# Designing a nanobody against ribosomal protein uL18

The target is large ribosomal subunit protein uL18 from Blochmanniella floridana.

Target sequence: MNKKLLRARRALKLRKKLYLLGSVRLVVYRSLRHMYAQIVSEDNCNVLVAASTTEKLIASKLRVTGNKEAAAVVGQVIAERAFKKGIVHVSFDRSGFKYHGRVQILAEYARQFGLKF

Starting nanobody, numbered sequentially along the chain: QVQLQESGGGLVQPGGSLRLSCAASGFTDDNYYLNWVRQAPEKGLEWVSAIRVDDGRTYYKDSVKGRFTVSRDNAKNTLYLQMNSLKPEDAAQYYCAKGKFAYPYGLDYRGQGTQVTVSS

Backbone model:
């Protein structure tokens, strides 16, 4: 039972459902060292906004790029960038990760800073 | 120099109201948020609310949205937190804080705090 394979199956299942709804998606991904967020178009062809701890502006203000603090900052930043592009309503795509820990914190801050999902 | 001083804490019954104030001075550049954060005994810091200084937009933790209102009086350089419908879980030491982000760790400056106690 490969952990990456199980996560990929969960992500595929959710994405199939979201694709049928035809919604703009907030996609999150976490690794051991970094946190990533993208807002992608309905057809998955365009990244409309992005934010991650690999950006110097974000990384320079963090002690660690892979913790809950980093997730909170990425959630705040993706929501602010979405606001500048006029994007408010999205569907949340947790990429097969469970809704807890860093993924939950990112979503909470994105919601608290103006994204609706 | 940046200085932050909180006041307005006290003892209140559940369902009651308090208004916290934060006298702020010494702000010169590149600080985009004034925040309220809180810490209950033996707990970590929790972000509560923020106001973006350049445009006045306000943000709230979901658990306080609709009950708390953050505002700023630019002429007096004072940040306020109006707290209504207080619950026992709101009891904490409340701090105002300045930072580029609204997360409670990594804020640039923080005051000494003011205590809010909610008991029947």
């Amino acid at each position: 039972m490969n952990k990456k394979l199980l996560r990929a199956r969960r992500a595929l299942k959710l994405r199939k459902k979201l694709y049928l709804l035809g919604s703009v998606r907030l996609v999150v991904y976490r690794s051991l060292r970094h946190m990533y967020a993208q807002i992608v178009s309905e057809d998955n062809c365009n990244v409309l906004v992005a934010a991650s701890t690999t950006e110097k502006l974000i990384a320079s203000k963090l002690r660690v790029t892979g913790n809950k603090e980093a997730a909170a900052v990425v959630g705040q930043v993706i929501a602010e960038r979405a606001f500048k592009k006029g994007i408010v309503h999205v569907s949340f795509d947790r990429s097969g990760f469970k809704y807890h820990g860093r993924v939950q914190i990112l979503a909470e801050y994105a919601r608290q800073f103006g994204l609706k999902f | 120099q940046v200085q932050l001083q909180e006041s307005g804490g006290g003892l209140v019954q559940p369902g009651g109201s308090l208004r916290l104030s934060c006298a702020a001075s010494g702000f010169t550049d590149d600080n985009y948020y004034l925040n309220w954060v809180r810490q209950a005994p033996e707990k970590g810091l929790e972000w509560v609310s923020a106001i973006r200084v350049d445009d006045g937009r306000t943000y709230y933790k979901d658990s306080v949205k609709g009950r708390f209102t953050v505002s700023r009086d630019n002429a007096k350089n004072t940040l306020y937190l109006q707290m209504n419908s207080l619950k026992p879980e709101d009891a904490a030491q409340y701090y105002c804080a300045k930072g580029k982000f609204a997360y409670p760790y990594g804020l640039d400056y923080r005051g000494q705090g003011t205590q809010v106690t909610v008991s029947s």

All structures and binding effects here are computed predictions, not measurements.

## CDR3 and CDR2 against the target helices

Problem 1. In the starting design, our first reference, F101 of CDR3 lies against target K61, V73, Q76 and V77. Would F to P at position 101 be expected to raise or lower binding?

Solution. Lower it sharply, most likely. The mutant has no reliably predicted binding arrangement. Proline probably cannot cover the surface that the aromatic ring does, and it may also distort the loop.

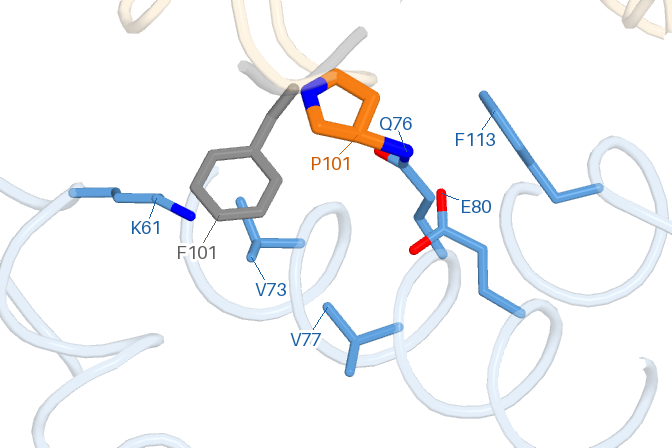
F to P at position 101, with the old side chain gray, the new one orange, and target K61, V73, Q76, V77, E80 and F113 blue. Throughout, dashed lines are the polar contacts of just the one model drawn; the text follows the consensus of the predictions, so the two can differ.

Problem 2. Y59 of CDR2 rests on target F113. Is Y to L at position 59 predicted to make the nanobody a weaker binder?

Solution. Yes, it is predicted to be far weaker, and its placement becomes uncertain. Hydrophobicity alone seems insufficient here, and branched leucine may fit poorly where a flat ring lies.

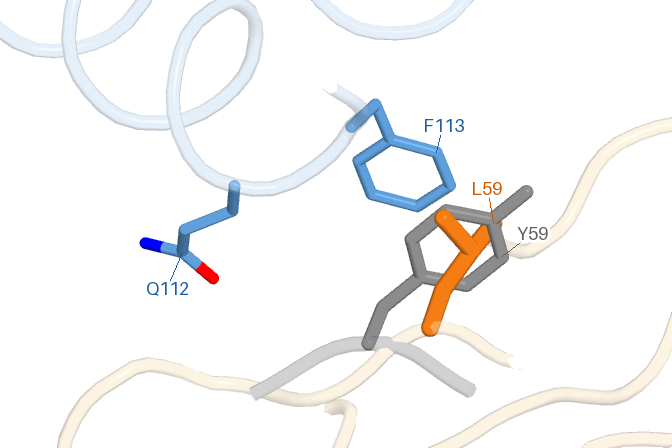
Y to L at position 59, beside target Q112 and F113.

Problem 3. Y103 of CDR3 touches target E69, A72 and Y109. Suppose Y to V at position 103 is introduced. What happens to predicted binding?

Solution. It likely improves, and this mutant becomes the reference. Valine keeps target A72 and trades E69 and Y109 for V73. A compact aliphatic group plausibly suits these small nonpolar residues better than a large ring.

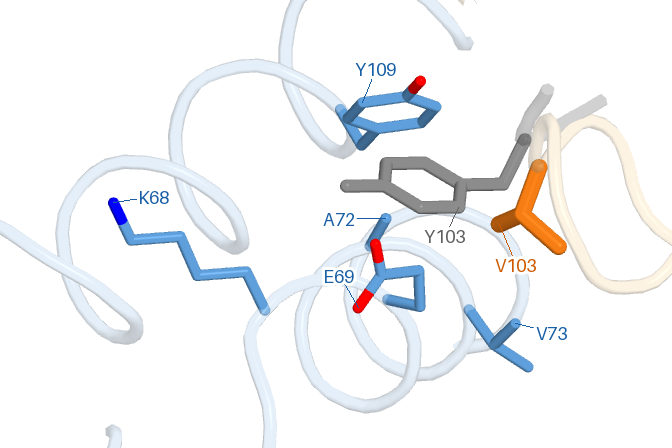
Y to V at position 103, with target E69, A72, V73 and Y109.

Problem 4. Binder F101 now touches target I58 as well as K61, V73, Q76 and V77. Would F to Y at position 101 improve on the reference?

Solution. No, the prediction is a lateral move, so phenylalanine stays. Tyrosine keeps those contacts and adds a hydrogen bond to the backbone of target L57, while binder V103 reaches target E69. The ring probably does the main work, with the new bond only repaying the cost of taking a hydroxyl out of water.

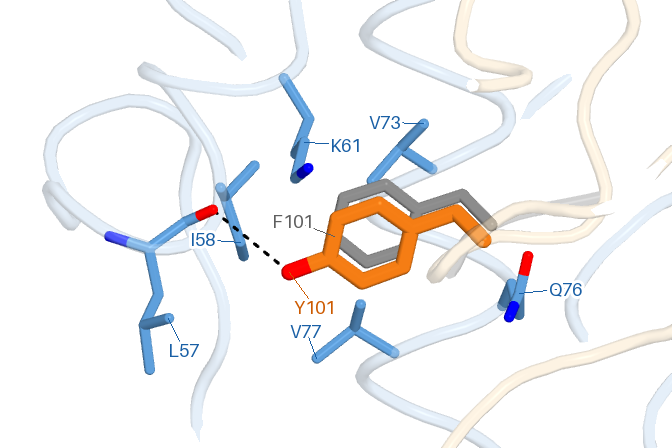
F to Y at position 101, among target L57, I58, K61, V73, Q76 and V77.

## CDR1 and the other binding loops

Problem 5. Y33 of CDR1 hydrogen-bonds to target E80 and leans on both E80 and F113. Is Y to S at position 33 expected to make the binder stick better?

Solution. No, predicted binding stays roughly where it is, and tyrosine is retained. Serine makes no lasting contact, and binder F101 leaves target Q76. Other shifts may compensate: binder K100 gains a backbone hydrogen bond to target Q76, binder V103 and Y105 meet target E69 and R63 respectively, and binder R52 no longer sits near the like charge of target K84.

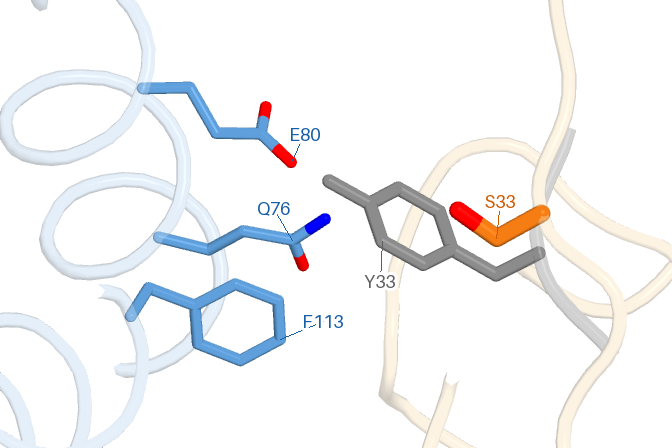
Y to S at position 33, with target Q76, E80 and F113.

Problem 6. Binder V103 sits against target A72 and V73. Would V to L at position 103 be expected to raise or lower binding?

Solution. Neither; predicted binding is about the same, so valine stays. Leucine keeps target V73 and exchanges A72 for E69, suggesting that either medium-sized aliphatic side chain can serve.

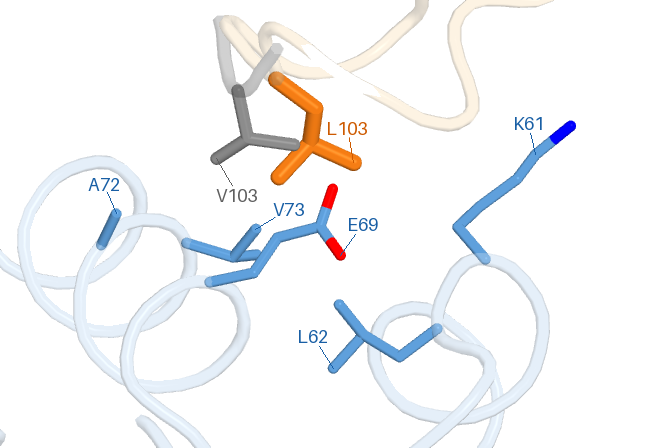
V to L at position 103, near target K61, L62, E69, A72 and V73.

Problem 7. Is Y to K at position 59, replacing the CDR2 ring that touches target F113, expected to weaken the binder?

Solution. Yes, greatly, according to the prediction, which finds no dependable bound arrangement. A flexible, charged side chain is probably a poor partner for this nonpolar spot.

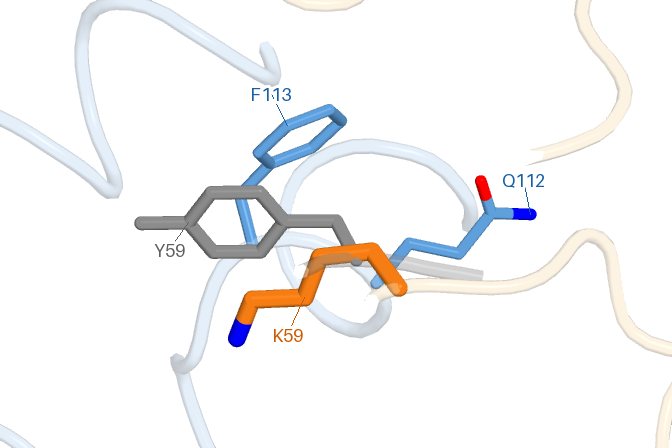
Y to K at position 59, beside target Q112 and F113.

Problem 8. Suppose V to G at position 103 is introduced, where CDR3 meets target A72 and V73. What happens to modelled binding?

Solution. It probably weakens a great deal, and the mutant cannot be placed with confidence. Glycine offers no side chain to cover the patch and may also loosen the loop.

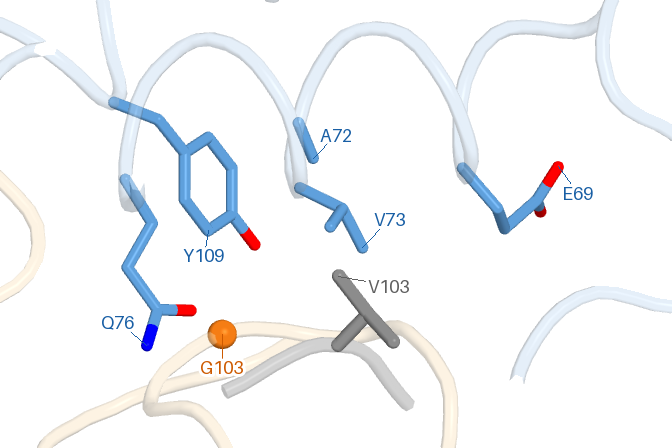
V to G at position 103, overlaid on the reference pose, with target E69, A72, V73, Q76 and Y109.

Problem 9. L107 of CDR3 has no persistent contact with the target. Would the mutant with L to Y at position 107 be an improvement?

Solution. No, it is predicted to bind about as well, and leucine stays. Tyrosine does not engage the target either, which probably explains the indifference.

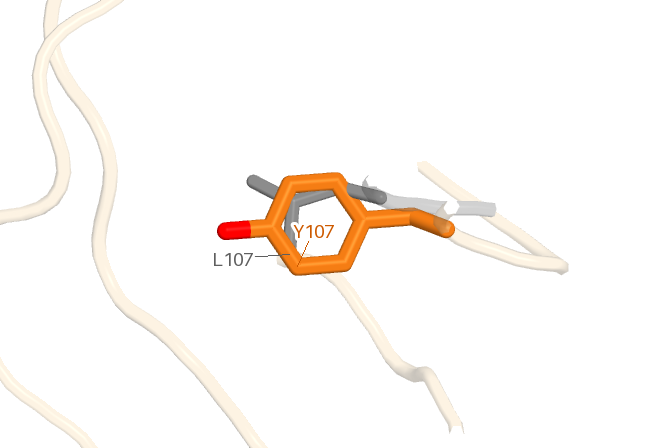
L to Y at position 107, with no target residue close enough to draw.

## CDR2 and target F113

Problem 10. Is Y to W at position 59, changing the aromatic ring that meets target F113, expected to help the binder stick?

Solution. No, predicted binding is much worse, with no convincing model of the complex. Being aromatic is apparently not enough, and the larger indole may crowd the site.

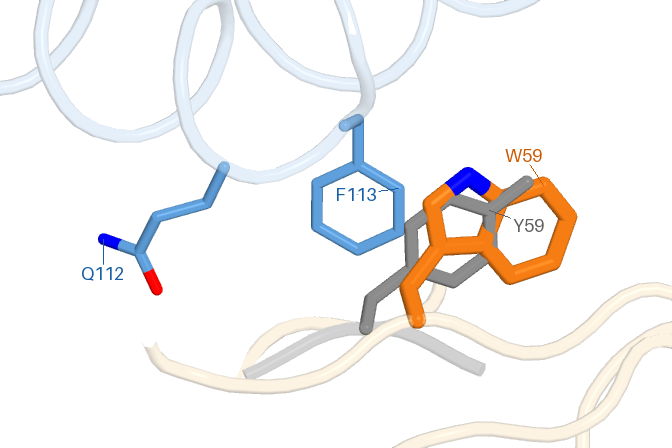
Y to W at position 59, beside target Q112 and F113.

Problem 11. Binder Y59 still rests on target F113. Would Y to A at position 59 be expected to raise or lower binding?

Solution. Raise it, most likely, and the mutation joins V103 in the reference. Alanine still touches target F113, whose backbone now accepts a hydrogen bond from binder R57. Target Q76 gains a hydrogen bond with the backbone of binder K100 and loses contact with binder F101. Tyrosine's flat ring is tolerated, but a methyl group may let the loop settle closer than tyrosine, leucine, lysine or tryptophan allows.

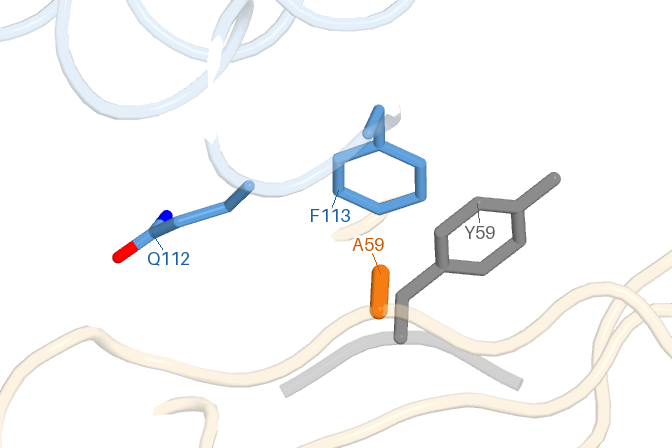
Y to A at position 59, beside target Q112 and F113.

## The CDR3 flank and the loops around target F113

Problem 12. G106 of CDR3 makes no steady contact with the target. Is G to L at position 106 expected to make a weaker binder?

Solution. No, a stronger one is predicted, and it becomes the reference. Leucine only grazes target K61, L62 and V73, while binder F101 loses target I58 and binder V103 loses target V73. These contacts do not explain the gain well, though replacing glycine might steady the loop.

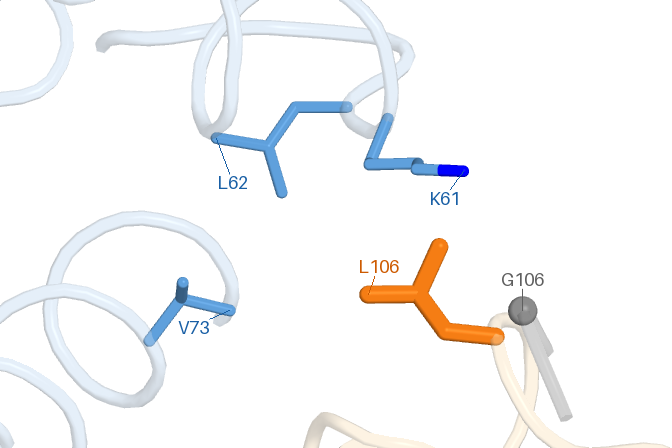
G to L at position 106, with target K61, L62 and V73.

Problem 13. Binder Y33 hydrogen-bonds to target E80 and lies against E80 and F113. If Y to K at position 33 is introduced, what happens to predicted binding?

Solution. It probably weakens severely. Lysine forms a salt bridge with target E80 but gives up the ring's packing. Since serine is tolerated in an earlier reference, the likelier problem is the cost of partly burying a charge, which a salt bridge need not repay.

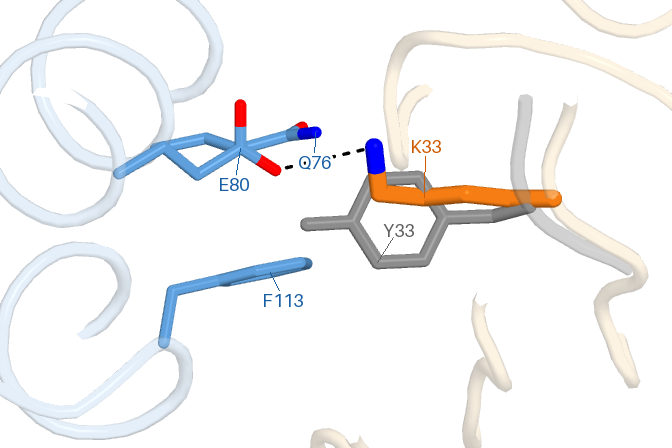
Y to K at position 33, with target Q76, E80 and F113.

Problem 14. Y105 of CDR3 contacts target R63 and E69 and hydrogen-bonds to the R63 backbone. Would Y to W at position 105 improve on the reference?

Solution. No, a setback is predicted. Tryptophan touches target L62 and E69 but loses R63, and binder W47 separates from target Y109. The indole probably cannot reproduce the bond made by tyrosine's hydroxyl.

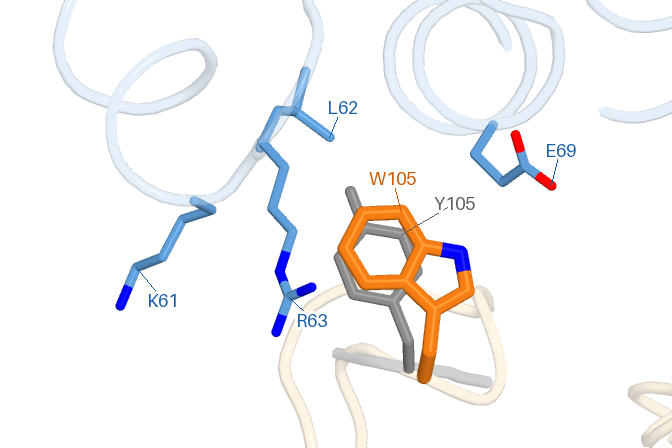
Y to W at position 105, near target K61, L62, R63 and E69.

Problem 15. Binder A59 touches target F113. Is A to Q at position 59 predicted to make the nanobody hold on better?

Solution. No, modelled binding is far worse. Glutamine reaches target Q112 as well as F113, but binder R57 loses its bond to the F113 backbone and binder W47 loses target Y109. The longer side chain may prop the surfaces apart.

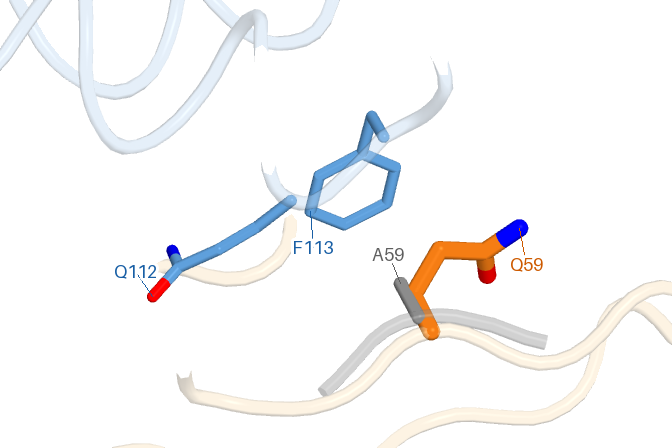
A to Q at position 59, beside target Q112 and F113.

Problem 16. Y33 of CDR1 bonds to target E80 and touches F113. Would Y to D at position 33 be expected to raise or lower binding?

Solution. Lower it greatly, most likely, and no trustworthy bound arrangement emerges. Aspartate probably repels target E80. Taken with lysine and serine, this suggests that the position prefers a neutral residue.

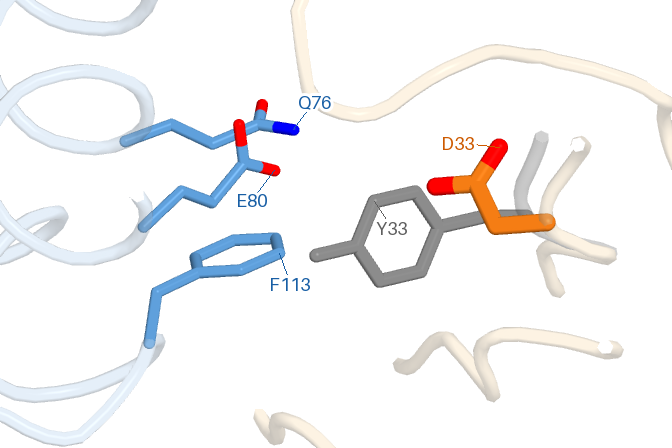
Y to D at position 33, overlaid on the reference pose, with target Q76, E80 and F113.

## The middle of CDR3

Problem 17. In the current reference, binder V103 touches target E69. Is V to F at position 103 predicted to weaken the binder?

Solution. Yes, it is expected to be weaker. Phenylalanine contacts target E69 and A72, and binder L106 gains E69 while binder Y105 loses it. In the binder framework, W47 and D62 lose their packing against target Y109 and Q112 respectively. As with tyrosine here, a ring may be too bulky for the best fit.

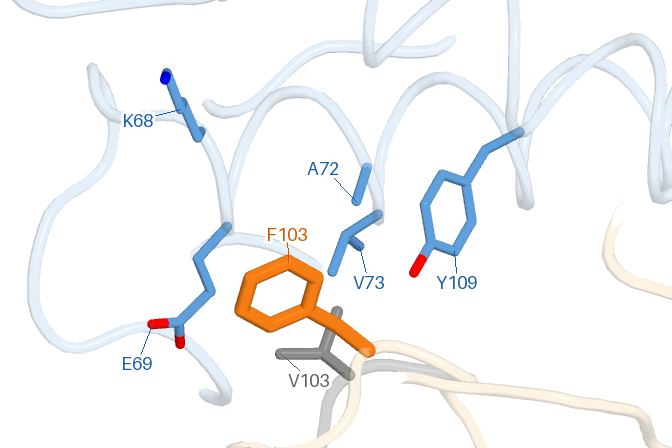
V to F at position 103, with target E69, A72, V73 and Y109.

Problem 18. Binder Y105 lies against target R63 and E69 and bonds to the R63 backbone. Suppose Y to F at position 105 is introduced. How does computed binding respond?

Solution. It probably weakens. The ring keeps target E69 but loses both the bond and the packing with R63. Target Y109 gains a hydrogen bond to the backbone of binder A102 and loses binder W47. Because the mutation removes only the hydroxyl, it supports the inference that this group anchors the loop.

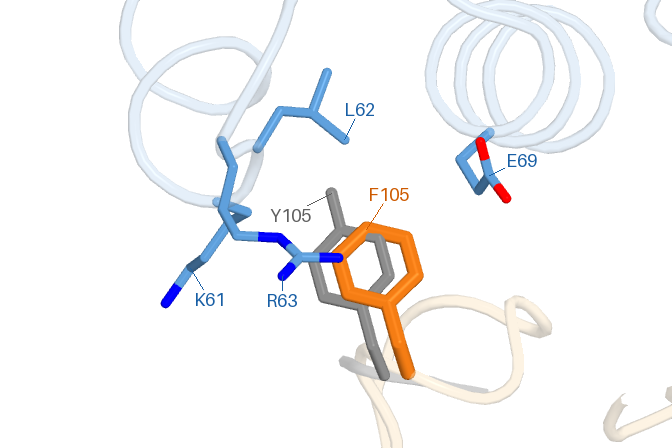
Y to F at position 105, near target K61, L62, R63 and E69.

Problem 19. A102 of CDR3 touches target F113, and its backbone hydrogen-bonds to target Q76. Would A to L at position 102 improve on the reference?

Solution. No, the prediction is a large setback. Leucine keeps those interactions and adds packing against target Q76 and Y109, while binder V103 regains target V73. The contacts do not explain the loss, although strain in a tight space is possible.

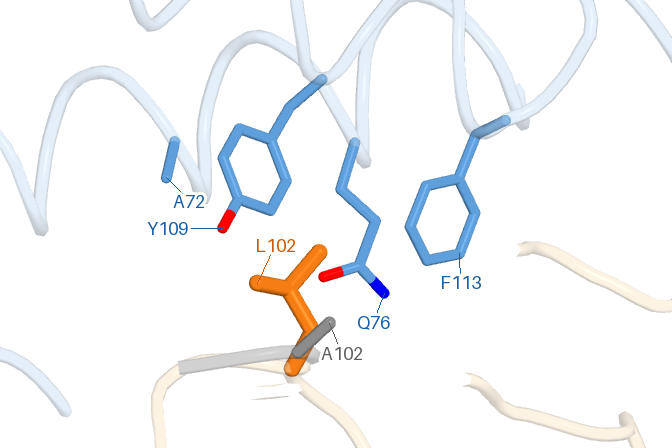
A to L at position 102, among target A72, Q76, Y109 and F113.

## The whole interface

The best design carries Y to A at position 59, Y to V at position 103 and G to L at position 106. It is predicted to bind far better than the starting nanobody, and its interface is modelled with confidence.

Final sequence: QVQLQESGGGLVQPGGSLRLSCAASGFTDDNYYLNWVRQAPEKGLEWVSAIRVDDGRTAYKDSVKGRFTVSRDNAKNTLYLQMNSLKPEDAAQYYCAKGKFAVPYLLDYRGQGTQVTVSS

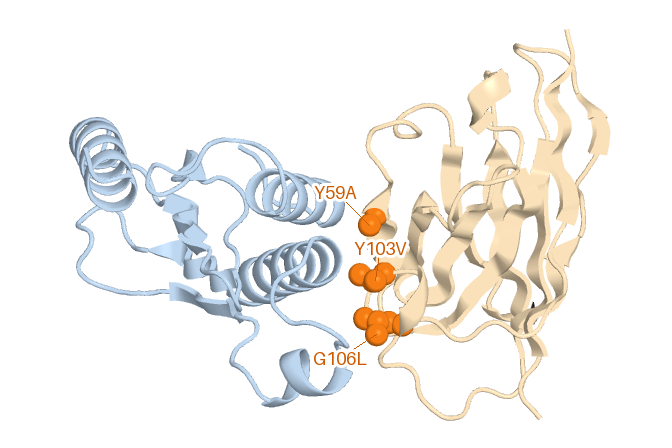
The final complex, with the target pale blue, the binder pale orange and the side chains that differ from the start as orange spheres.

In CDR3, the predictions favor phenylalanine or tyrosine at position 101, lying across target K61, V73 and V77. They prefer alanine to leucine at 102 and a medium-sized aliphatic residue at 103. Tyrosine is favored at 105, where its hydroxyl reaches the backbone of target R63, and leucine is preferred to glycine at 106 for less clear reasons.

Around target F113, they favor alanine at binder position 59, which appears to let binder R57 reach the target backbone, and a neutral residue such as tyrosine or serine at 33. The modelled interface also includes binder W47 against target Y109 and F113, and backbone hydrogen bonds linking binder D62 with target Q112 and binder K100 with target Q76, though no mutant tests these positions directly.

The predictions disfavor lysine or aspartate at 33; leucine, lysine, glutamine or tryptophan at 59; proline at 101; added bulk at 102; glycine or an aromatic ring at 103; and loss of the hydroxyl at 105. Against this target, they appear to reward a side chain that fits among its neighbors more than one that simply adds contacts.